A helix rich in glycine and alanine gives a binder few side chains to hold, and its backbone hydrogen bonds are largely satisfied already. Such a helix, bordered by nonpolar and charged residues, formed much of the site on this target, an AraC effector-binding domain-containing protein from an unclassified Treponema. Every structure here was predicted and every binding outcome inferred from those predictions, with nothing measured.

The target sequence was: MKPFEISEAEFPEETVLSIRTKDSLGAIGKHIGGLFAMAASKGLKPAGPVFAVYYEKPVNPSSVDYSIYLPVEGNAEELDKHEDFGGEHCLKLRVKGSYSRFTEAYAALEAEFAKRKLEMAGPPREVYVRGPIFGFLTFIPTMITDIYFPIKG

The starting 68-residue minibinder was: LTERERRVGDVLSRTMKEYKGPFRSVDEFIRYVRENYPELSEEDYELPRRVAELLGVEGLNEFRYLVR

Predicted starting complex, target first:
Amino acid sequence: MKPFEISEAEFPEETVLSIRTKDSLGAIGKHIGGLFAMAASKGLKPAGPVFAVYYEKPVNPSSVDYSIYLPVEGNAEELDKHEDFGGEHCLKLRVKGSYSRFTEAYAALEAEFAKRKLEMAGPPREVYVRGPIFGFLTFIPTMITDIYFPIKG
Amino acid sequence: LTERERRVGDVLSRTMKEYKGPFRSVDEFIRYVRENYPELSEEDYELPRRVAELLGVEGLNEFRYLVR
Repeated sequence: MKPFEISEAEFPEETVLSIRTKDSLGAIGKHIGGLFAMAASKGLKPAGPVFAVYYEKPVNPSSVDYSIYLPVEGNAEELDKHEDFGGEHCLKLRVKGSYSRFTEAYAALEAEFAKRKLEMAGPPREVYVRGPIFGFLTFIPTMITDIYFPIKG
Repeated sequence: LTERERRVGDVLSRTMKEYKGPFRSVDEFIRYVRENYPELSEEDYELPRRVAELLGVEGLNEFRYLVR
């Protein structure tokens, strides 16, 4: 397995539609689909990739406390604000490929936090980046997920 | 989230687990939904169509990577 690249990054403030739930991880697609349906119902345009905030480690993947957020164009006063983790800086890790690599990715971020003697400012965020595939040849769709661990400053 | 919005999320999620190939167009997706969810009313097909249009065919096919 190739090692993960970890960098420092800021998590931006965004206007979002949101759902907070305690549900299986397997239901996440249903909840994401619901947010896109809500955006369509309200005539709102998505403004960025969907992200999730996990408030607990998924020890029991059939019942996990998490929120799903869809950034949208619009007035923040009329929409749920995304919950900010309070910290200004994060360690960011980009995962290319399937969700099977996420356990190793989280372990890598935890190890880097321990190595740098950093503390978590809040729960991790998973940003489901679906960047366009560019080139004159069509490539197999590539999953890209950015995982952010907020740093207590 | 309304019940209609939850239902669309369910339809989209199930469709991406059931349909094994990529959709070539939004119309192909809607045809699949009509054929496989005949219990929906014509008004109920409007919202899945609008979602697919927001995503586009590329976004629609990439959605399966968000479904677990």

The binder met the target mainly through helices 1, 3 and 4. Each mutant was made from the incumbent, the best design up to that point.

## Mutant 1: Glu5Ile and Val67Ser

Glu5, in binder helix 1, lay against target Ala37 and Met38 and hydrogen-bonded to Ser41, while Val67 in helix 4 grazed target Gly29. With Glu5Ile and Val67Ser together, the modelled interaction became much weaker, and the binder could not be placed reliably. Isoleucine's β-branch may have suited the helix poorly, but the edits were not separated.

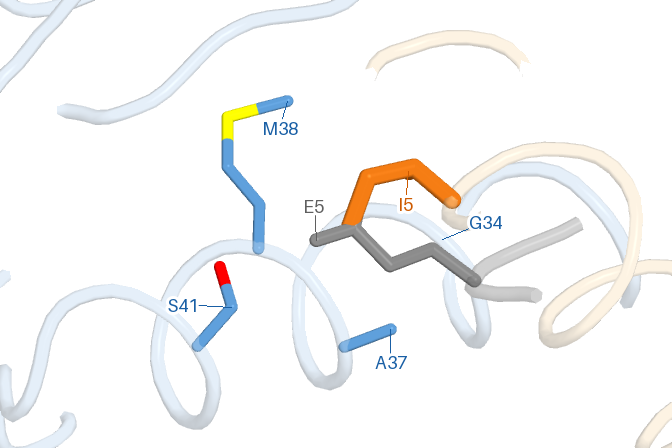
Glu5Ile, with the old side chain gray, the new one orange, and target Gly34, Ala37, Met38 and Ser41 blue. Dashes in these pictures mark polar contacts in a single prediction; the text goes by what most predictions agree on, which may be fewer bonds.

## Mutant 2: Leu1Ile

Leu1Ile altered the binder's first residue, which touched target Ile19, Gly34 and Met38. The modelled interaction grew stronger, and this mutant became the incumbent. Ile1 kept the same partners, and binder Ser13 additionally reached target Gly29, so the new shape may have let helix 1 settle more closely.

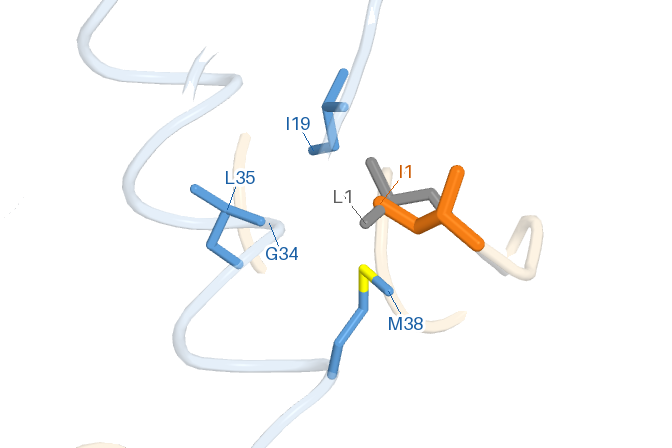
Leu1Ile beside target Ile19, Gly34, Leu35 and Met38.

## Mutant 3: Arg68Tyr

At the binder's other end, Arg68 rested on target Ile28 and Tyr99. Arg68Tyr greatly weakened the modelled interaction, leaving no dependable binding geometry. A rigid, neutral ring was perhaps a poor substitute for a flexible cation, which in the starting design had also paired with target Glu126.

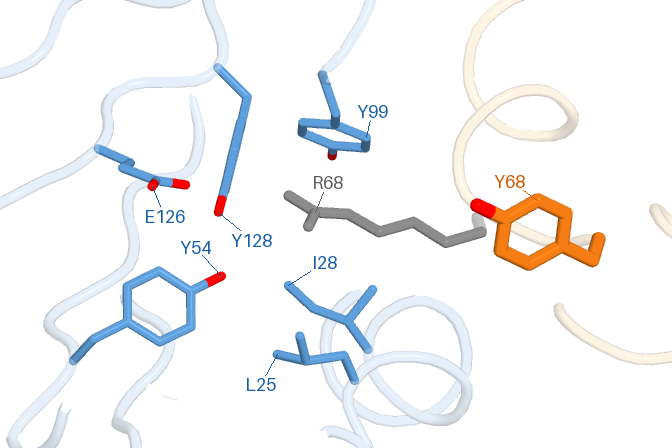
Arg68Tyr laid onto the earlier design's pose, near target Ile28, Tyr99 and Glu126.

## Mutant 4: Gly9Ala

Gly9Ala added a methyl group where binder helix 1 skimmed target Gly29, Lys30, Gly33 and Gly34. The result was a weaker modelled interaction. Ala9 made only marginal contact, while binder Ile1, Asp10 and Leu12 lost target Ile19, Lys30 and Gly33, respectively. Even a methyl probably held the two helices apart.

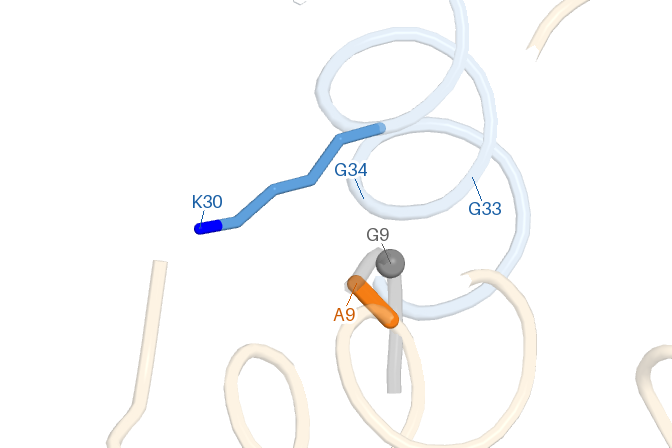
Gly9Ala opposite target Lys30, Gly33 and Gly34.

## Mutant 5: Gly9Thr

Gly9Thr put a larger, branched side chain at the same lightly contacting position. Again the modelled interaction weakened. Thr9 pressed on target Lys30 and Gly34, but the binder shifted, gaining contacts through helix 4 and losing those that alanine had also cost. Both results suggested that there was little room for any side chain here.

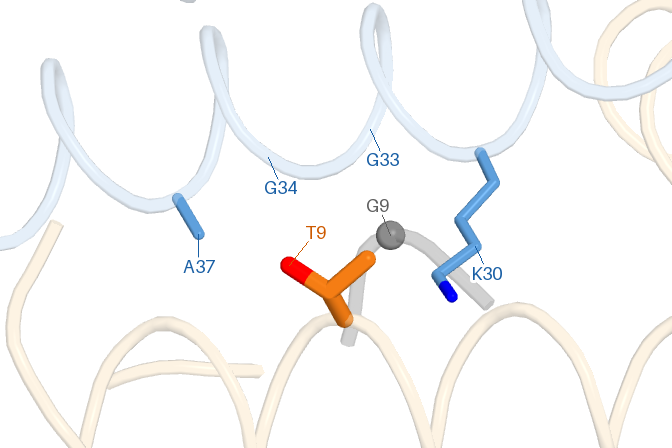
Gly9Thr with target Lys30, Gly33, Gly34 and Ala37.

## Mutant 6: Leu54Ile

Leu54, in binder helix 3, sat against target Ala39, Ala40 and Pro46. Leu54Ile left the modelled interaction essentially unchanged and was not retained. Ile54 reached target Phe36 but gave up Ala39, apparently an even exchange of nonpolar surface.

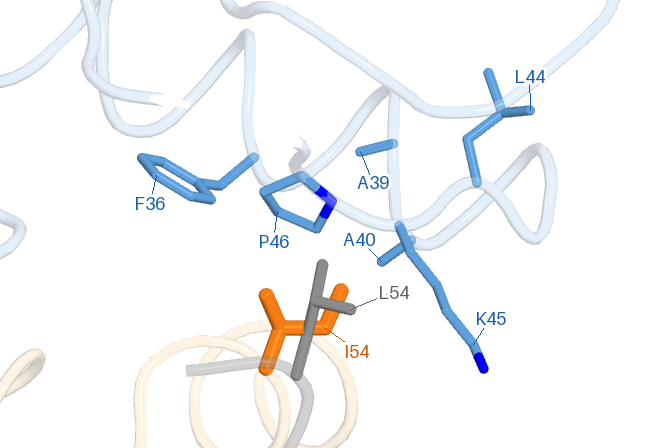
Leu54Ile among target Phe36, Ala39, Ala40 and Pro46.

## Mutant 7: Glu62Ala

Glu62Ala removed a carboxylate from binder helix 4 that had initially formed a salt bridge with target Arg130 but only brushed it in the incumbent. The modelled interaction held steady, and the incumbent stayed. Ala62 likewise hardly met Arg130, implying that the charge pair contributed little at this stage.

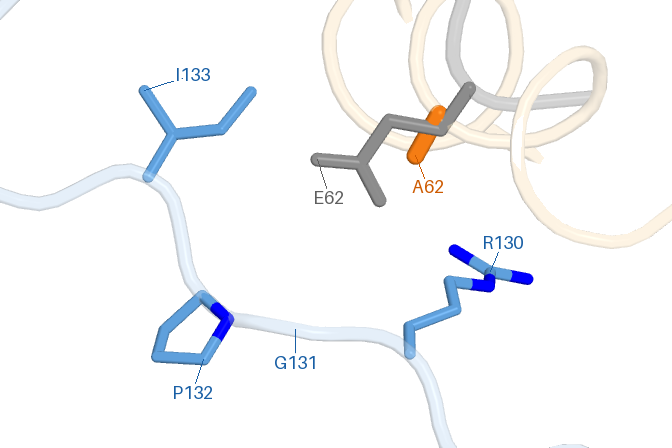
Glu62Ala near target Arg130, Gly131, Pro132 and Ile133.

## Mutant 8: Leu47Thr

Binder Leu47 covered target Ala40 and Ser41 from helix 3. After Leu47Thr, the modelled interaction was weaker. Thr47 touched target Ala37 instead, and binder Val51 lost that same residue, although helix 4 made some new contacts. The shorter, more polar side chain probably covered this shallow surface less well.

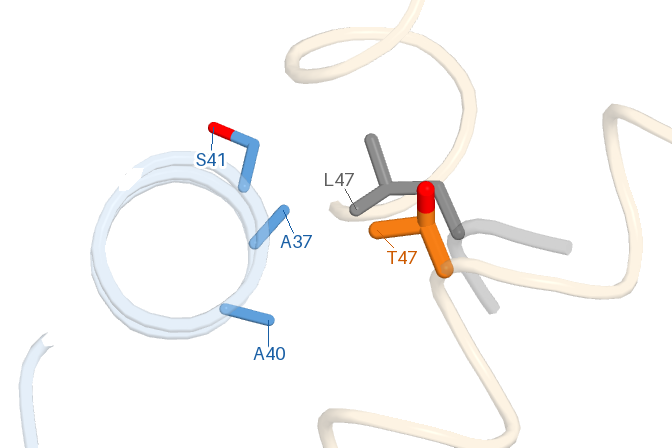
Leu47Thr facing target Ala37, Ala40 and Ser41.

## Mutant 9: Leu55Ser

Leu55Ser replaced a binder helix 3 residue that leaned on target Phe36. It weakened the modelled interaction. Ser55 had no consistent partner, and despite gains elsewhere, binder Ile1, Asp10 and Leu12 each lost a contact. Leucine may have both shielded the aromatic ring and helped position the rest of the binder.

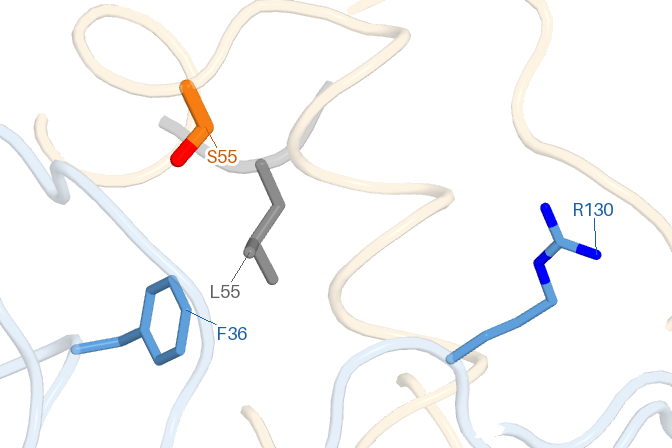
Leu55Ser with target Phe36 and Arg130.

## Mutant 10: Glu5Val and Glu58Asn

Glu5Val changed the binder residue lying on target Ala37, Met38 and Ser41, and Glu58Asn changed a helix 4 residue with no lasting target contact. A much weaker modelled interaction followed, with no trustworthy placement of the binder. The resemblance to mutant 1 hinted that β-branching was unfavorable at position 5, though each case included a second edit.

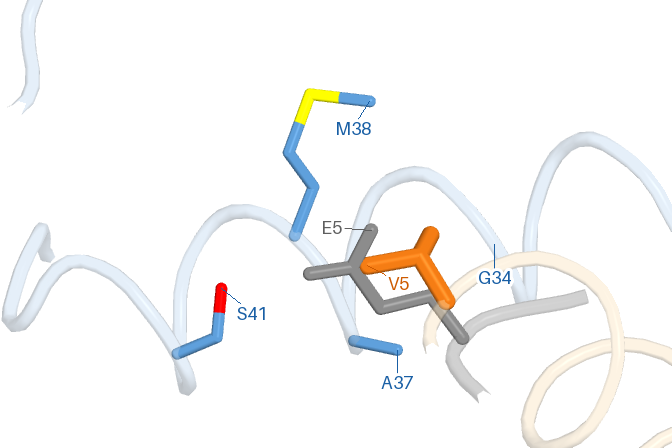
Glu5Val beside target Gly34, Ala37, Met38 and Ser41.

## Mutant 11: Leu54Met

Leu54Met gave the binder a longer, unbranched side chain where leucine met target Ala39, Ala40 and Pro46. The modelled interaction strengthened, and the edit joined Leu1Ile in the incumbent. Met54 kept those partners and added Phe36, its flexibility plausibly avoiding the trade that isoleucine had made. Binder Lys17 also hydrogen-bonded to the backbone of target Gly26, and binder Glu62 settled against target Arg130.

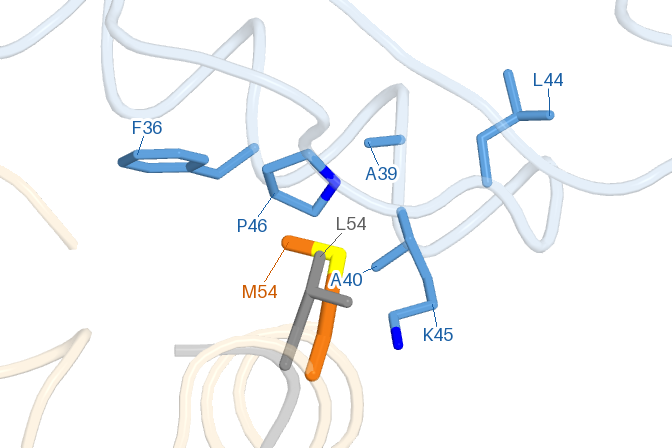
Leu54Met among target Phe36, Ala39, Ala40 and Pro46.

## Mutant 12: Phe63Asp

The ring of Phe63, in binder helix 4, lay across target Ile32, Gly33 and Phe36. Phe63Asp made the modelled interaction weaker. The binder moved, bringing Asp63 to target Ile140 and forming other contacts, but losing those just gained by Lys17 and Glu62. A carboxylate was presumably costly to bury on the original nonpolar patch.

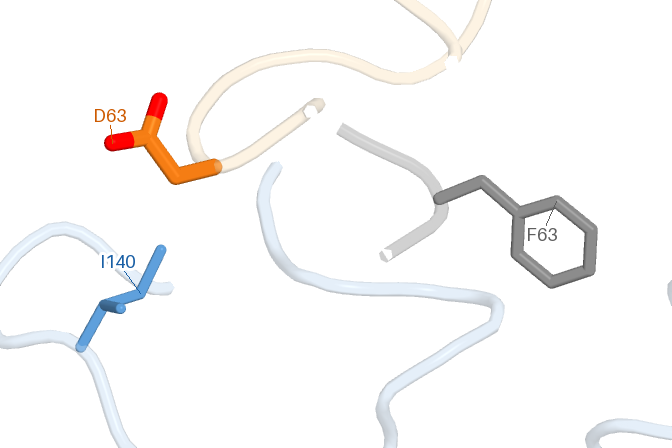
Phe63Asp near target Ile140, with the old binder laid onto the new pose.

## Mutant 13: Glu5Tyr and Met54Ser

Glu5Tyr and Met54Ser altered two contacting binder residues, the first on target Ala37, Met38 and Ser41, the second on Phe36, Ala39, Ala40 and Pro46. Together they weakened the modelled interaction. Tyr5 preserved glutamate's contacts, including the hydrogen bond to Ser41, whereas Ser54 scarcely reached Pro46 and binder Arg50 let go of target Ala40. Lost packing at position 54 therefore seemed the likelier cause.

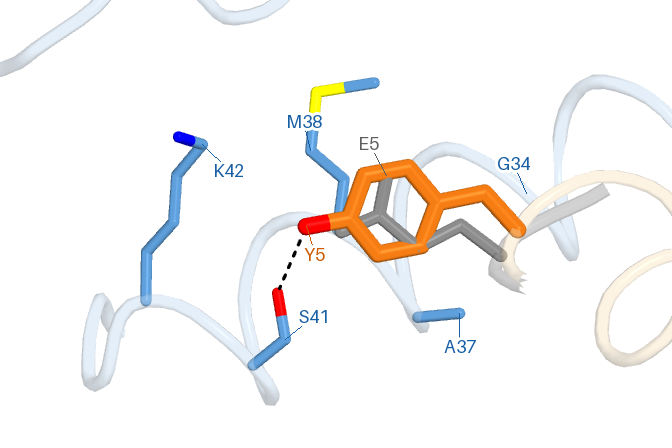
Glu5Tyr with target Ala37, Met38, Ser41 and Lys42.

## Mutant 14: Arg6Glu and Tyr65Met

Arg6Glu reversed a charge in binder helix 1 that had no regular target partner, while Tyr65Met replaced a helix 4 ring resting on target Pro141. The modelled interaction came out stronger, and both edits were carried forward. Glu6 still lacked a partner and Met65 merely grazed target Thr142, so the contacts did not explain the gain.

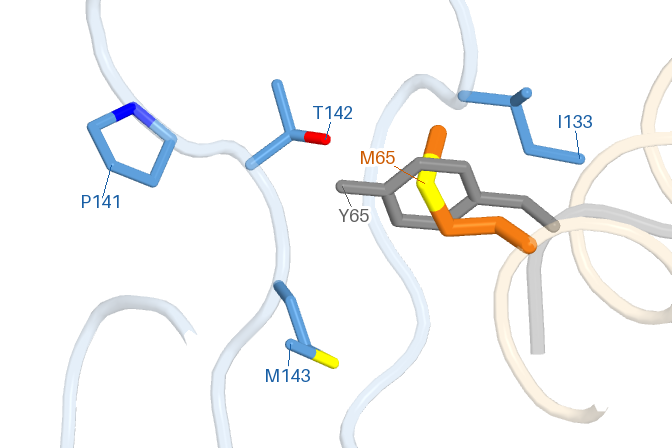
Tyr65Met near target Ile133, Pro141, Thr142 and Met143.

## Mutant 15: Pro22Arg and Glu62Asp

Pro22, in a binder loop, made no persistent target contact, and binder Glu62 lay against target Arg130. Combining Pro22Arg with Glu62Asp weakened the modelled interaction sharply, and no reliable arrangement emerged. Since alanine had been tolerated at position 62 in an earlier incumbent, losing glutamate seemed an insufficient explanation. A loosened loop or aspartate's low helix propensity might have contributed.

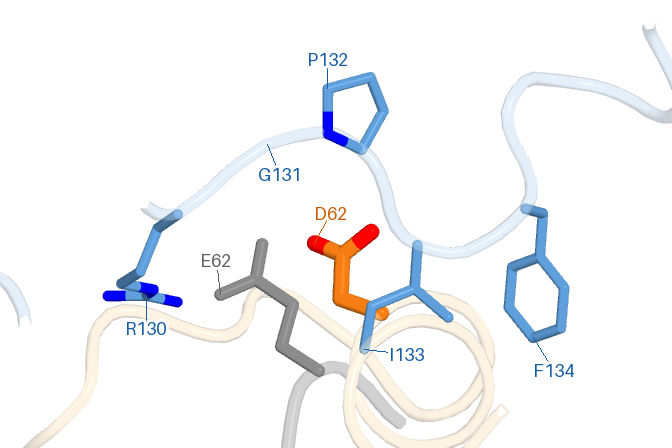
Glu62Asp laid onto the earlier design's pose, alongside target Arg130 through Phe134.

## Mutant 16: Glu5Phe and Pro48Leu

Binder Glu5 still touched target Ala37 and Met38 and hydrogen-bonded to Ser41, whereas Pro48 in helix 3 had no stable target contact. Glu5Phe with Pro48Leu gave a stronger modelled interaction and a new incumbent. Phe5 spread over the same residues without the hydrogen bond. Binder Glu6 formed a salt bridge with target Lys30, binder Met54 reached target Lys45, and binder Leu47 left target Ala40. The ring may have suited the flat surface, and removing proline may have steadied helix 3, but neither edit was tested alone.

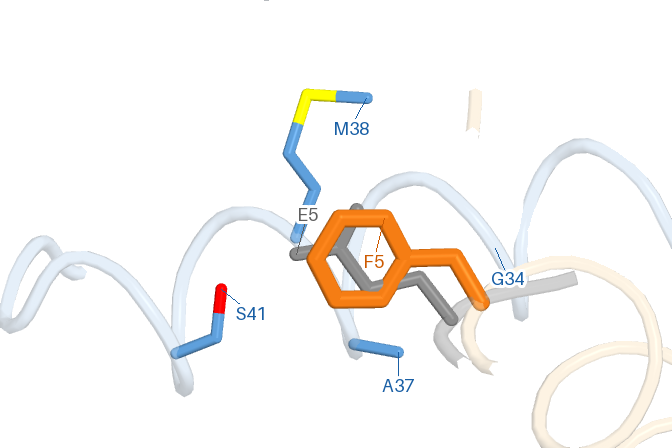
Glu5Phe opposite target Gly34, Ala37, Met38 and Ser41.

## Mutant 17: Ser13Met and Leu66Val

Ser13, in binder helix 1, fitted against target Gly29 and Lys30 and hydrogen-bonded to the latter's backbone; Leu66, in helix 4, contacted target Ile32 and Tyr128. Under Ser13Met and Leu66Val, the modelled interaction became far weaker. In a shifted pose, Met13 met target Gly29 and Phe134, Val66 moved to target Gly131 and Pro132, and the salt bridge from binder Glu6 disappeared. Extra bulk at position 13, shorter reach at position 66, or both could have displaced the binder.

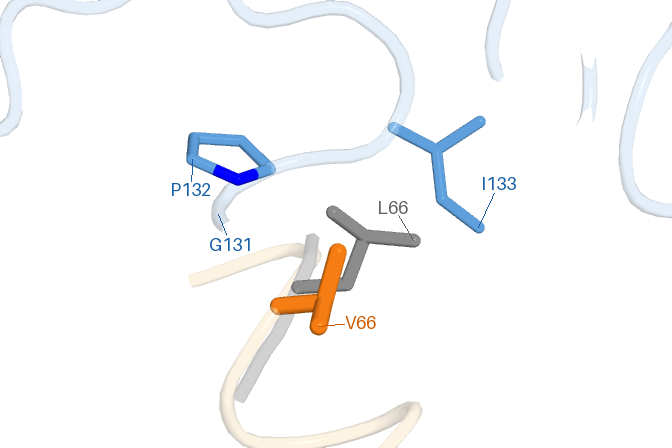
Leu66Val near target Gly131, Pro132 and Ile133, with the old binder laid onto the new pose.

## Mutant 18: Phe63Arg

Phe63Arg put a positive charge where the binder's ring covered target Ile32, Gly33 and Phe36. The modelled interaction lost strength. Arg63 found no consistent partner, and the binder shifted, pairing its Arg68 with target Glu126 but losing contacts made by its Glu6, Leu12 and Met54. With both charges disfavored, this patch appeared to need a nonpolar cover.

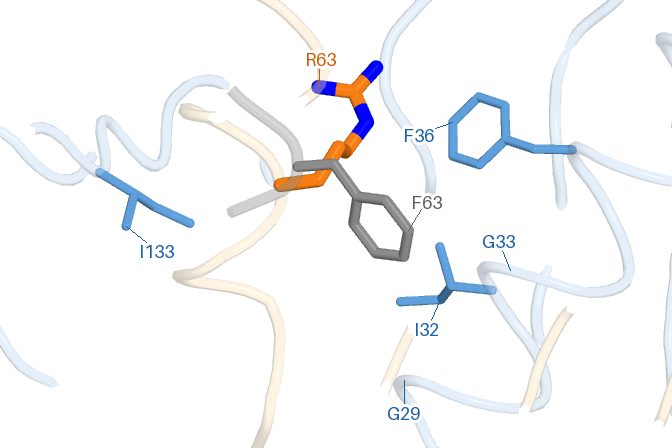
Phe63Arg with target Gly29, Ile32, Gly33, Phe36 and Ile133.

## The final design and the target's preferences

Mutant 16 was the best design overall, carrying Leu1Ile, Glu5Phe, Arg6Glu, Pro48Leu, Leu54Met and Tyr65Met. Its modelled interaction was far stronger than that of the starting design, and its interface was predicted with confidence.

Its sequence was: ITERFERVGDVLSRTMKEYKGPFRSVDEFIRYVRENYPELSEEDYELLRRVAEMLGVEGLNEFRMLVR

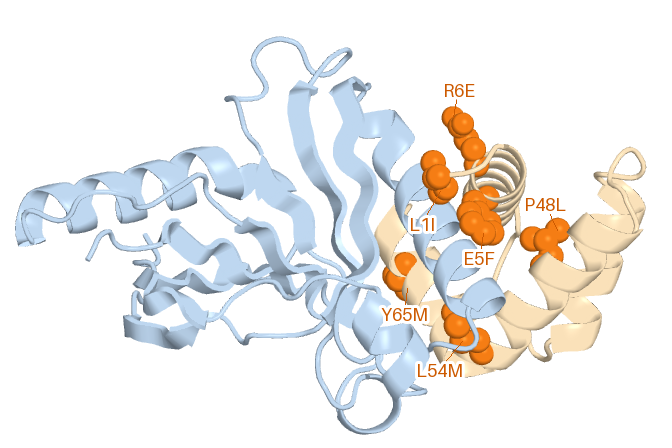
The final complex, with the target pale blue, the binder pale orange, and side chains that differ from the start as orange spheres.

The predictions favored a close approach to the target's glycine-rich stretch, surrounded by nonpolar packing. On the binder, that meant glycine at position 9, isoleucine at 1 against target Ile19 and Met38, and phenylalanine at 63 over target Ile32, Gly33 and Phe36. In binder helix 3, it meant leucines at 47 and 55 and a flexible methionine at 54 spanning target Phe36 and Pro46. Arginine was preferred to tyrosine at 68.

With less certainty, because the edits came in pairs, the predictions favored binder phenylalanine at 5, glutamate at 6 near target Lys30, a small hydrogen-bonding serine at 13, leucines at 48 and 66, and methionine at 65. They disfavored added bulk at 9, either charge at 63, and short polar side chains at 47, 55 and probably 54. β-Branched residues at 5 were possibly also best avoided.